# Nanobody substitutions against a ribbon-helix-helix protein

The surface this nanobody covers is largely helical, runs into a loop near the C terminus, and mixes hydrophobic with charged side chains. It belongs to a bacterial ribbon-helix-helix domain-containing protein.

Target sequence: MLTTTRFLPPEAVMCDIYASTDPSLYQSVARSVRIGGVVTSIKVERHFWQILEDIAAEGGLSLPQFLTQLHDEVIERRGEIGNFASLLRVVCATYLNRQLKP

Starting nanobody: QVQLQESGGGLVQPGGSLRLSCAASGSIFVLYRMGWYRQVPGKERELVATIVGRDNTDFADSARGRFTISRGNAKNTVYLQMNNLKPEDTAVYYCWSQNLLDEDDETWGQGTQVTVSS

In silico complex, binder last:
Amino acid sequence: MLTTTRFLPPEAVMCDIYASTDPSLYQSVARSVRIGGVVTSIKVERHFWQILEDIAAEGGLSLPQFLTQLHDEVIERRGEIGNFASLLRVVCATYLNRQLKP
Amino acid sequence: QVQLQESGGGLVQPGGSLRLSCAASGSIFVLYRMGWYRQVPGKERELVATIVGRDNTDFADSARGRFTISRGNAKNTVYLQMNNLKPEDTAVYYCWSQNLLDEDDETWGQGTQVTVSS
């Protein structure tokens, strides 16, 4: 199914398809999450929260446990966290694209 | 920083089986491609098998059908089950990991010797 590409009609019809996307998917949602010993507020779109939950579950972790492990790995590698929300979006994209060539 | 420790190598007769283990520390296994390479002296390391996440696996032609690769559910351990071993499988086997967020970030284990006596 994911490999099936529909040949999209004229641009006006394509814009309607994307414009009809459920607005709640890209609604920004702030959640307070305990990362290690610190409660942190993270704001990403609702769709990304759904994906982050899936990532944690696949790894056998709670969402706070997953976020703590990711946070700790980033600090270990880079010495700082930077824009964590942006990193989380990239992580979601990487997760969805896991069928990358070896 | 990921560290890899292999175990399970040894001497086995043709047609026999071995199970290699690779313990990884400090990684979120869902976000790493992990796997096994092998090296015969004087030759380049060659890919044997890879796994991404829980069950997204791929194999070199020489291993397909005889080897399986798996990952512990909540453990950062990757297993290579090698069946119907042949003298051609004799090599040093290396555990390997690659960060999917930075594909130049690779880590190698120390290697474990597998010898299949003819």
């Amino acid at each position: 199914m994911l490999t099936t590409t529909r040949f999209l009609p004229p641009e006006a019809v394509m814009c309607d398809i994307y414009a009809s996307t459920d607005p709640s998917l890209y609604q920004s949602v702030a959640r307070s999450v305990r990362i290690g010993g610190v409660v942190t507020s993270i704001k990403v779109e609702r769709h990304f929260w759904q994906i982050l939950e899936d990532i944690a579950a696949e790894g056998g972790l709670s969402l706070p446990q997953f976020l703590t492990q990711l946070h700790d790995e980033v600090i270990e590698r880079r010495g700082e966290i930077g824009n964590f929300a942006s990193l989380l979006r990239v992580v979601c994209a990487t997760y969805l694209n896991r069928q990358l060539k070896p | 920083q990921v560290q890899l420790q292999e175990s399970g190598g040894g001497l086995v007769q043709p047609g026999g089986s071995l199970r290699l283990s690779c313990a990884a520390s400090g990684s979120i296994f869902v976000l790493y491609r992990m796997g096994w390479y092998r090296q015969v002296p004087g030759k380049e390391r060659e890919l044997v098998a890879t796994i991404v996440g829980r069950d997204n696996t791929d194999f070199a032609d020489s291993a397909r059908g005889r080897f399986t690769i798996s990952r512990g559910n909540a453990k950062n351990t990757v297993y290579l089950q090698m069946n119907n071993l042949k003298p051609e499988d004799t090599a040093v086997y290396y555990c390997w990991s690659q960060n999917l967020l930075d594909e130049d970030d690779e880590t190698w284990g120390q290697g474990t010797q597998v010898t299949v006596s003819s």

All structures and binding outcomes here are predictions, with no experiments behind them. Numbering runs sequentially along each chain rather than following an antibody scheme. Substitutions are always in the binder, and each trial is compared with the template, the best design so far.

## Trial 1: Val52 to Thr, Asp55 to Arg, Asn56 to Asp

What do these CDR2 substitutions do to the starting design? The variant is predicted to bind far better and becomes the template.

Asp55 had no steady contact, whereas Arg55 forms a salt bridge with target Glu58, plausibly repaying the charge reversal. Thr52 loses valine's packing on target Arg98, and Asp56 only grazes that residue, whose backbone asparagine had hydrogen-bonded. In the binder's CDR1, Val30 gains packing on target Gly59, Leu31 on target Phe66, and Tyr32 hydrogen-bonds to target Glu73. No substitution can take sole credit.

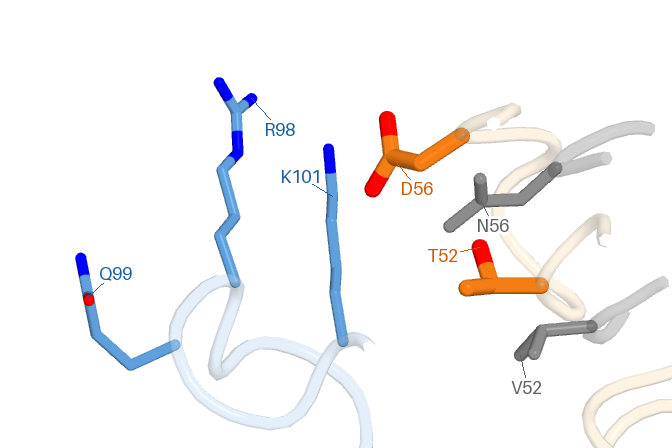
Asn56 to Asp and Val52 to Thr near target Arg98, Gln99 and Lys101, with old side chains gray, new ones orange and target residues blue. In every panel, a dashed line is a polar contact in that particular model; a bond that most other predictions lack is treated as absent in the text.

## Trial 2: Arg54 to Tyr, Arg55 to Lys

How do tyrosine and lysine compare with these arginines? They underperform badly in silico, leaving no reliably modelled complex.

Arg54 packs against target Tyr95 and Leu96 and hydrogen-bonds to the Leu96 backbone, despite lying near the target's positive Arg98. Tyrosine removes that like charge but may fit poorly. Lysine stays positive, yet may not reproduce Arg55's salt bridge geometry.

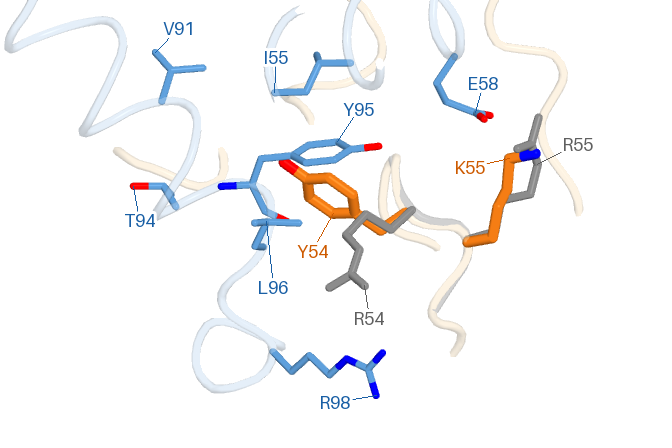
Arg54 to Tyr and Arg55 to Lys, overlaid on the template's pose near target Glu58, Tyr95 and Leu96.

## Trial 3: Leu31 to Ile, Leu100 to Phe, Asp105 to Asn

What happens when each residue gives way to a chemical relative? The set is expected to hurt greatly, and its placement is uncertain.

Binder Leu31 rests on target Phe66 and Val91, and binder Leu100 on target Thr94 and Tyr95. Altered branching or added bulk could disturb either fit. Neutral asparagine also cannot keep Asp105's salt bridge to target Arg77.

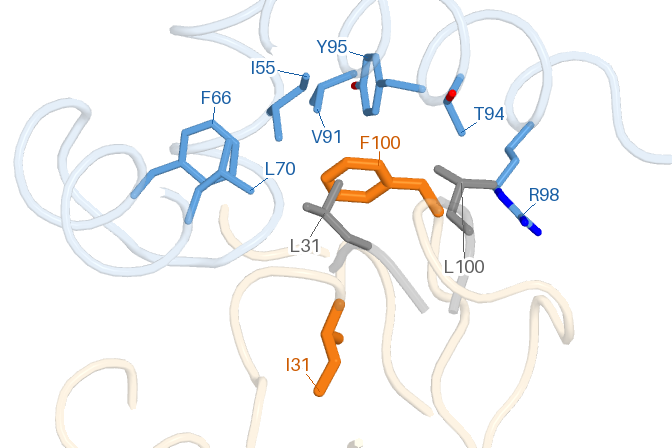
Leu100 to Phe and Leu31 to Ile beside target Phe66, Val91, Thr94 and Tyr95.

## Trial 4: Arg33 to Lys, Thr50 to Phe

How does this pair fare? Predicted binding is essentially unchanged, so the template stays.

Arg33 packed on target Lys101; lysine instead hydrogen-bonds to its backbone and packs on target Gln99. Thr50 skimmed target Pro102, while phenylalanine lies against target Leu100. Binder Arg54 also loses its closeness to target Arg98. Contacts along this loop seem exchangeable without net gain.

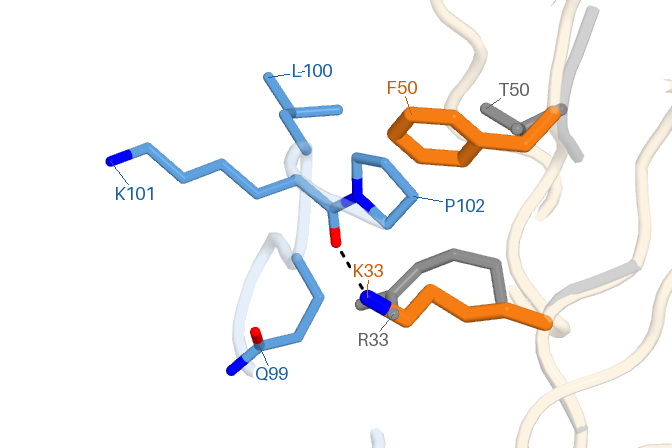
Arg33 to Lys and Thr50 to Phe along target Gln99 to Pro102.

## Trial 5: Arg55 to Gly, Asn99 to Ser

What follows from shrinking both side chains? The variant is predicted to bind much worse, with no dependable pose.

Glycine cannot make the salt bridge to target Glu58. Asn99 only brushes target Glu73 and Arg77, so losing arginine is the likelier cause.

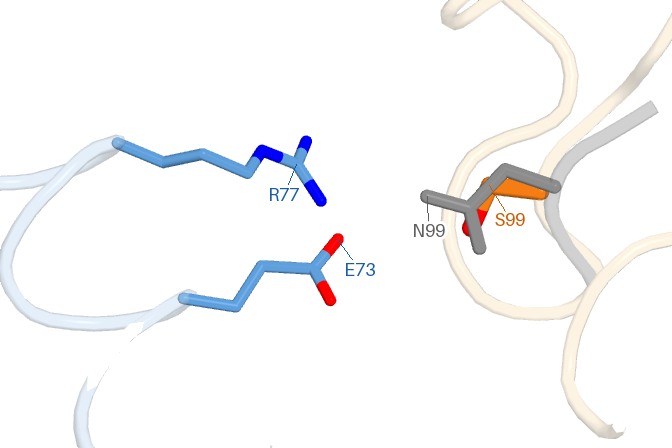
Asn99 to Ser near target Glu73 and Arg77.

## Trial 6: Leu31 to Lys, Asn99 to Gly

What is the effect of lysine in CDR1 and glycine in CDR3? Together they underperform sharply in silico and leave the interface unresolved.

Lysine would bring a charge against the target's hydrophobic Phe66 and Val91, probably at a cost in shed water. Glycine removes little contact but might loosen CDR3.

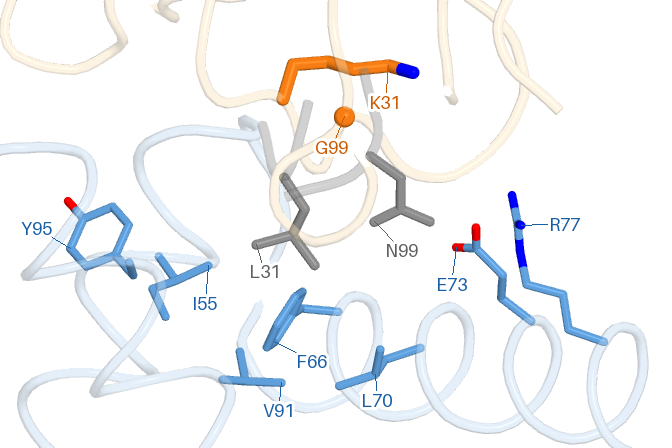
Leu31 to Lys and Asn99 to Gly with target Phe66, Glu73, Arg77 and Val91.

## Trial 7: Ile28 to Val, Leu31 to Ser

How does CDR1 respond to smaller residues? They are expected to hurt severely, and no convincing complex emerges.

Ile28 covers target Phe66, Gln69 and Leu70, and Leu31 shares Phe66. Shorter valine and polar serine would plausibly leave this patch poorly filled.

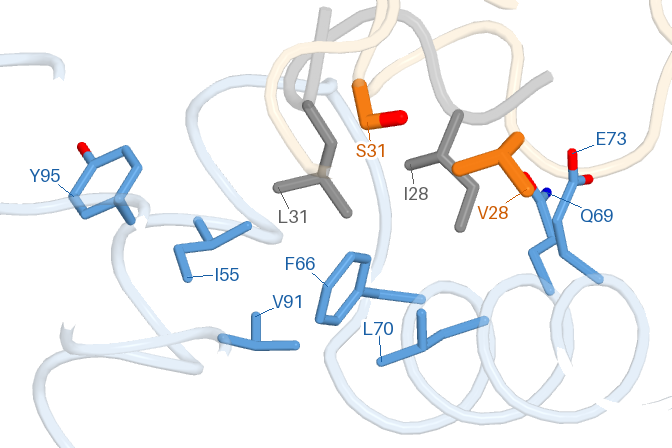
Ile28 to Val and Leu31 to Ser facing target Phe66, Gln69, Leu70 and Val91.

## Trial 8: Gly53 to Ser, Arg55 to Asp

What comes of adding serine and restoring aspartate? Predicted binding is far worse, and the pose is unreliable.

Aspartate replaces attraction to target Glu58 with possible repulsion. The starting design formed an interface with Asp55, however, so serine may contribute by crowding target Glu58 and Tyr95, which Gly53 just reaches.

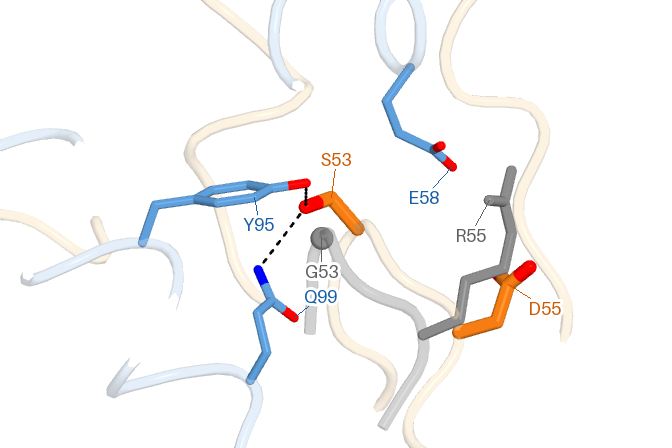
Gly53 to Ser and Arg55 to Asp near target Glu58, Tyr95 and Gln99.

## Trial 9: Leu31 to Phe, Arg33 to Tyr

How do aromatic rings fare here? The variant underperforms by a wide margin in silico, without a credible pose.

Phenylalanine is hydrophobic but may be too bulky for leucine's place against target Phe66 and Val91. Tyrosine may also disturb the packing Arg33 makes on target Lys101.

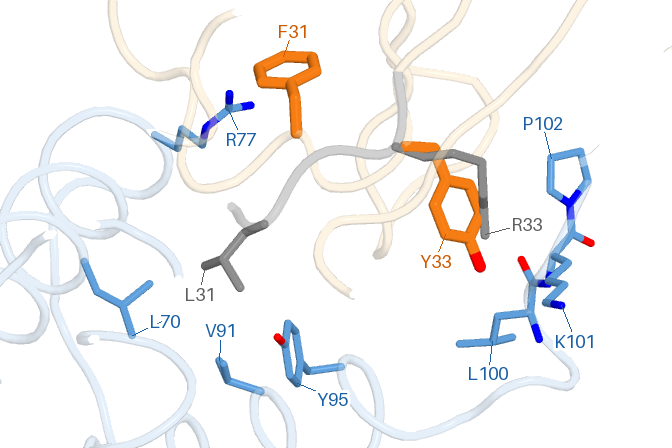
Leu31 to Phe and Arg33 to Tyr, overlaid on the template's pose near target Val91, Tyr95 and Lys101.

## Trial 10: Val30 to Met, Arg55 to Glu

What do methionine and glutamate bring? The pair is expected to hurt substantially, and the binder's position becomes uncertain.

Val30 sits against target Glu58 and Gly59, where longer methionine may not fit. Glu55 would confront target Glu58 with a like charge.

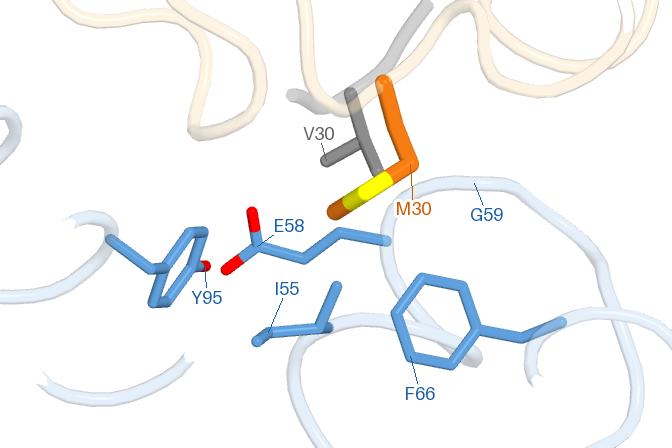
Val30 to Met beside target Ile55, Glu58 and Gly59.

## Trial 11: Gly53 to Lys, Glu103 to Tyr

What happens at these positions with little target contact? The variant is predicted to bind far worse and has no trustworthy pose.

Glu103 has no steady partner and Gly53 touches only lightly, so lost contacts do not explain this. Position 53 may lack room or need glycine's backbone freedom.

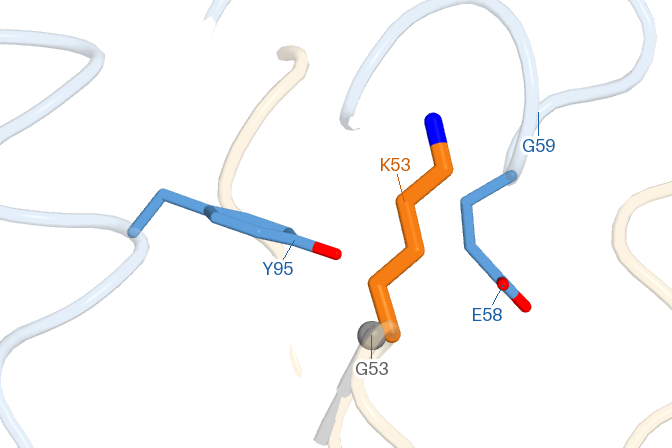
Gly53 to Lys, overlaid on the template's pose near target Glu58, Gly59 and Tyr95.

## Trial 12: Arg54 to Tyr, Leu101 to Ile

How does Tyr54 do alongside a leucine isomer? The combination underperforms heavily in silico, with no secure placement.

Arg54's hydrogen bond to the target Leu96 backbone is again at risk, this time with Arg55 intact. Isoleucine's earlier branch could also upset binder Leu101's packing on target Val91 and Thr94.

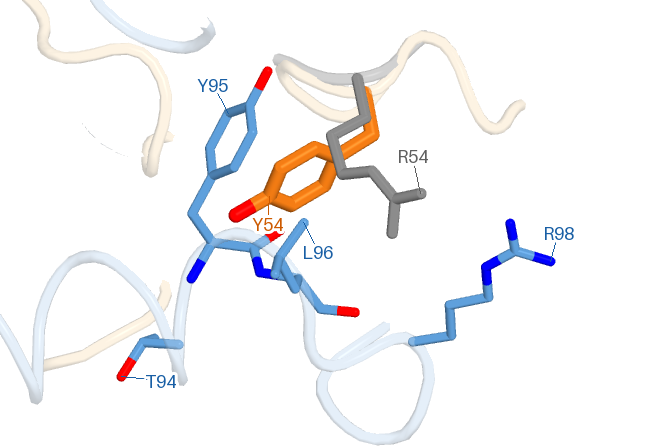
Arg54 to Tyr, overlaid on the template's pose near target Thr94, Tyr95, Leu96 and Arg98.

## Trial 13: Arg54 to Tyr, Asp105 to Arg

And Tyr54 with a CDR3 charge reversal? This is expected to hurt considerably, yielding no reliable complex.

Besides giving up arginine at 54, the variant replaces Asp105's salt bridge to target Arg77 with a probably repulsive pairing.

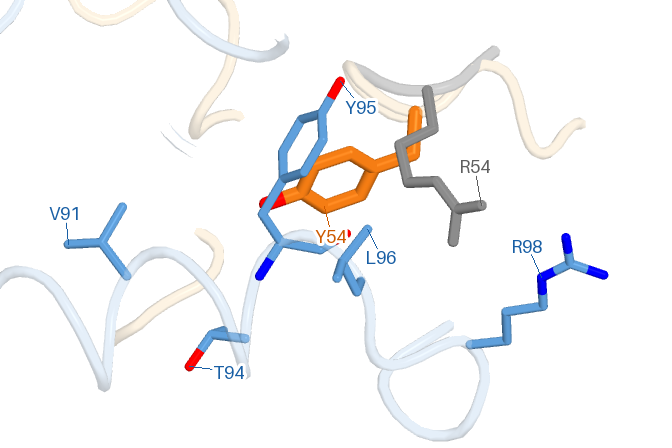
Arg54 to Tyr, overlaid on the template's pose beside target Val91, Tyr95 and Leu96.

## Trial 14: Tyr32 to Glu, Arg55 to Gly

What results from this pairing? Much worse binding is predicted, with the pose in doubt.

Tyr32 hydrogen-bonds to target Glu73 and Arg77; glutamate could attract the latter but repel the former. Gly55 again forfeits the salt bridge to target Glu58, which could itself explain the decline.

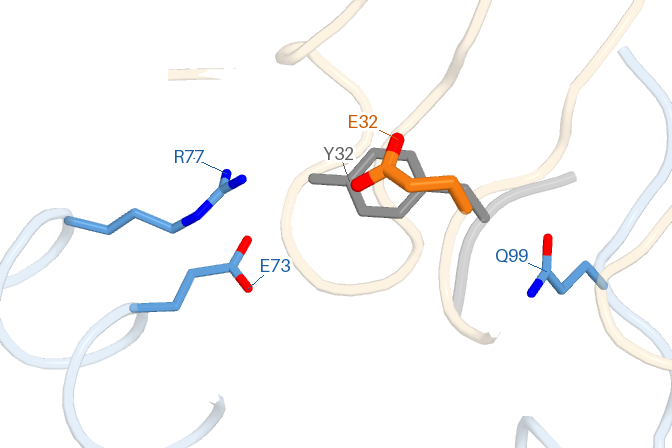
Tyr32 to Glu near target Glu73, Arg77 and Gln99.

## Trial 15: Asn99 to Pro, Leu100 to Ile

What do these neighboring CDR3 substitutions do? They outperform the template in silico and are both carried forward.

Proline packs on target Arg77, which asparagine only brushed, and may stiffen the loop. Ile100 keeps leucine's contacts with target Thr94 and Tyr95. Binder Val30 gains target Ile55, binder Leu101 trades target Val91 for Glu73, and binder Arg33 leaves target Lys101. The substitutions' separate contributions are unknown.

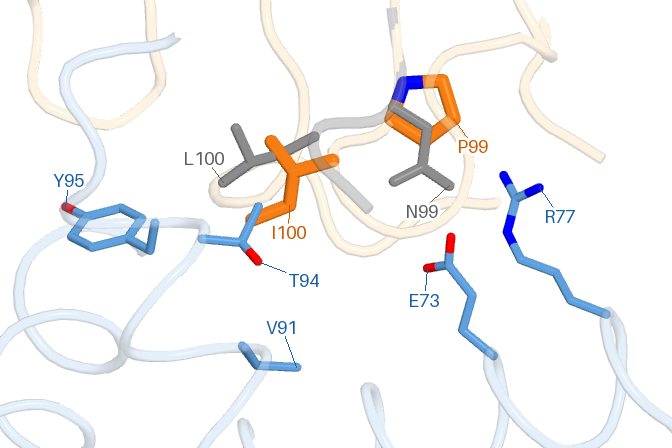
Leu100 to Ile and Asn99 to Pro beside target Arg77, Thr94 and Tyr95.

## Trial 16: Ile28 to Leu, Pro99 to Leu

How does leucine serve at both sites? The variant is predicted to bind better and becomes the template.

Like isoleucine, Leu28 packs on target Phe66, Gln69, Leu70 and Glu73, but its backbone hydrogen bond moves from Glu73 to Gln69. Leu99 only grazes target Arg77. Binder Ser27 gains target Gln69 and binder Leu101 regains target Val91, while Val30 leaves target Ile55 and Tyr32 loses its hydrogen bonds. A better-seated CDR1 might outweigh these losses, though the contacts do not settle it.

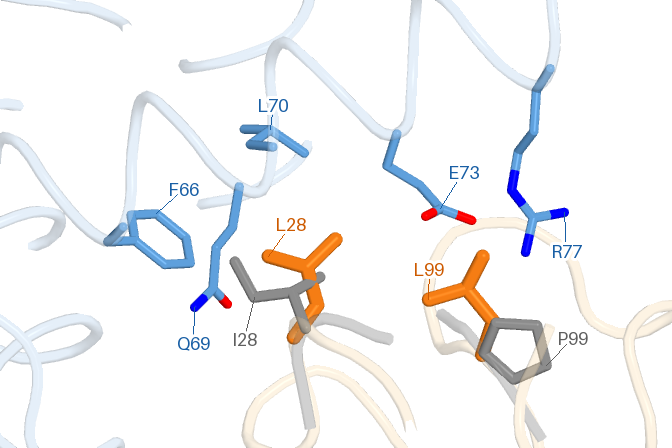
Ile28 to Leu and Pro99 to Leu with target Phe66, Gln69, Leu70, Glu73 and Arg77.

## Trial 17: Ser27 to Gly, Arg54 to Tyr, Ile100 to Asp

What is the effect of changing all three CDRs? The set is expected to hurt greatly, and no dependable pose remains.

Glycine removes the serine side chain beside target Gln69, and aspartate puts a charge where isoleucine packs on target Thr94 and Tyr95. Tyr54 accompanies another steep decline, though it is never tested alone.

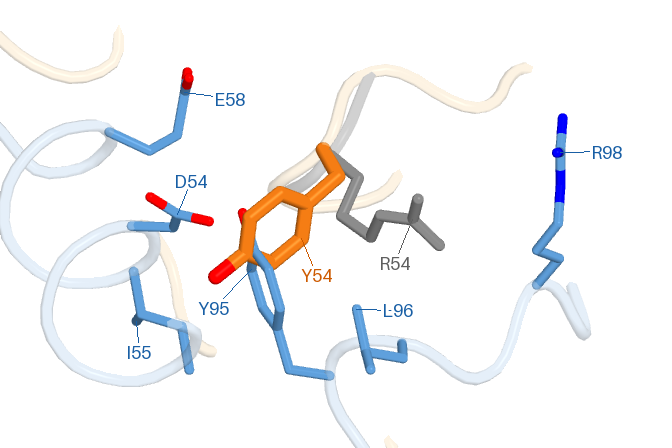
Arg54 to Tyr, overlaid on the template's pose near target Glu58, Tyr95, Leu96 and Arg98.

## The resulting design

The best design comes from trial 16 and is predicted to bind far better than the start, with a confidently modelled interface. It carries Leu28, Thr52, Arg55, Asp56, Leu99 and Ile100.

Final nanobody: QVQLQESGGGLVQPGGSLRLSCAASGSLFVLYRMGWYRQVPGKERELVATITGRRDTDFADSARGRFTISRGNAKNTVYLQMNNLKPEDTAVYYCWSQLILDEDDETWGQGTQVTVSS

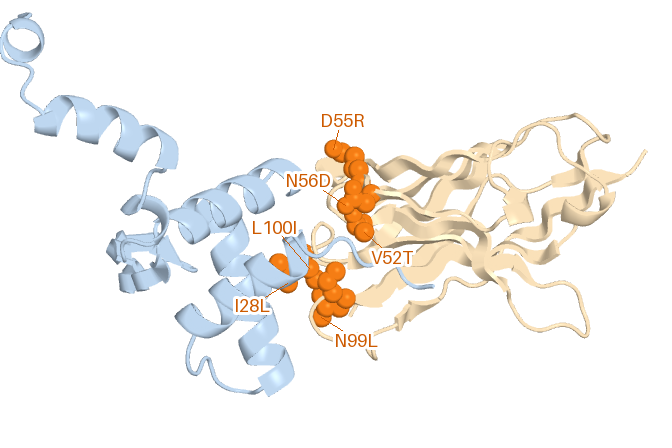
The final complex, with target pale blue, binder pale orange and side chains differing from the start as orange spheres.

## What this target wants

The predictions favor aliphatic binder residues on the helical surface: leucine at 28 against target Phe66 and Leu70, at 31 against Phe66 and Val91, and at 101 against Val91, with isoleucine or leucine at 100 against Thr94 and Tyr95.

Around these, they favor complementary charges: binder Arg55 with target Glu58, Asp105 with target Arg77, and Asp56, which in the final model forms a salt bridge with target Arg98. Binder Arg54 appears worth keeping for its packing and its hydrogen bond to the target Leu96 backbone. Binder positions 33, 50 and 99 tolerate some variation.

The predictions discourage replacing binder Gly53, Arg54, Arg55, Leu31 or Asp105, even with similar residues, and putting charge or aromatic bulk at 100. Because substitutions always come in groups, these preferences remain inferences.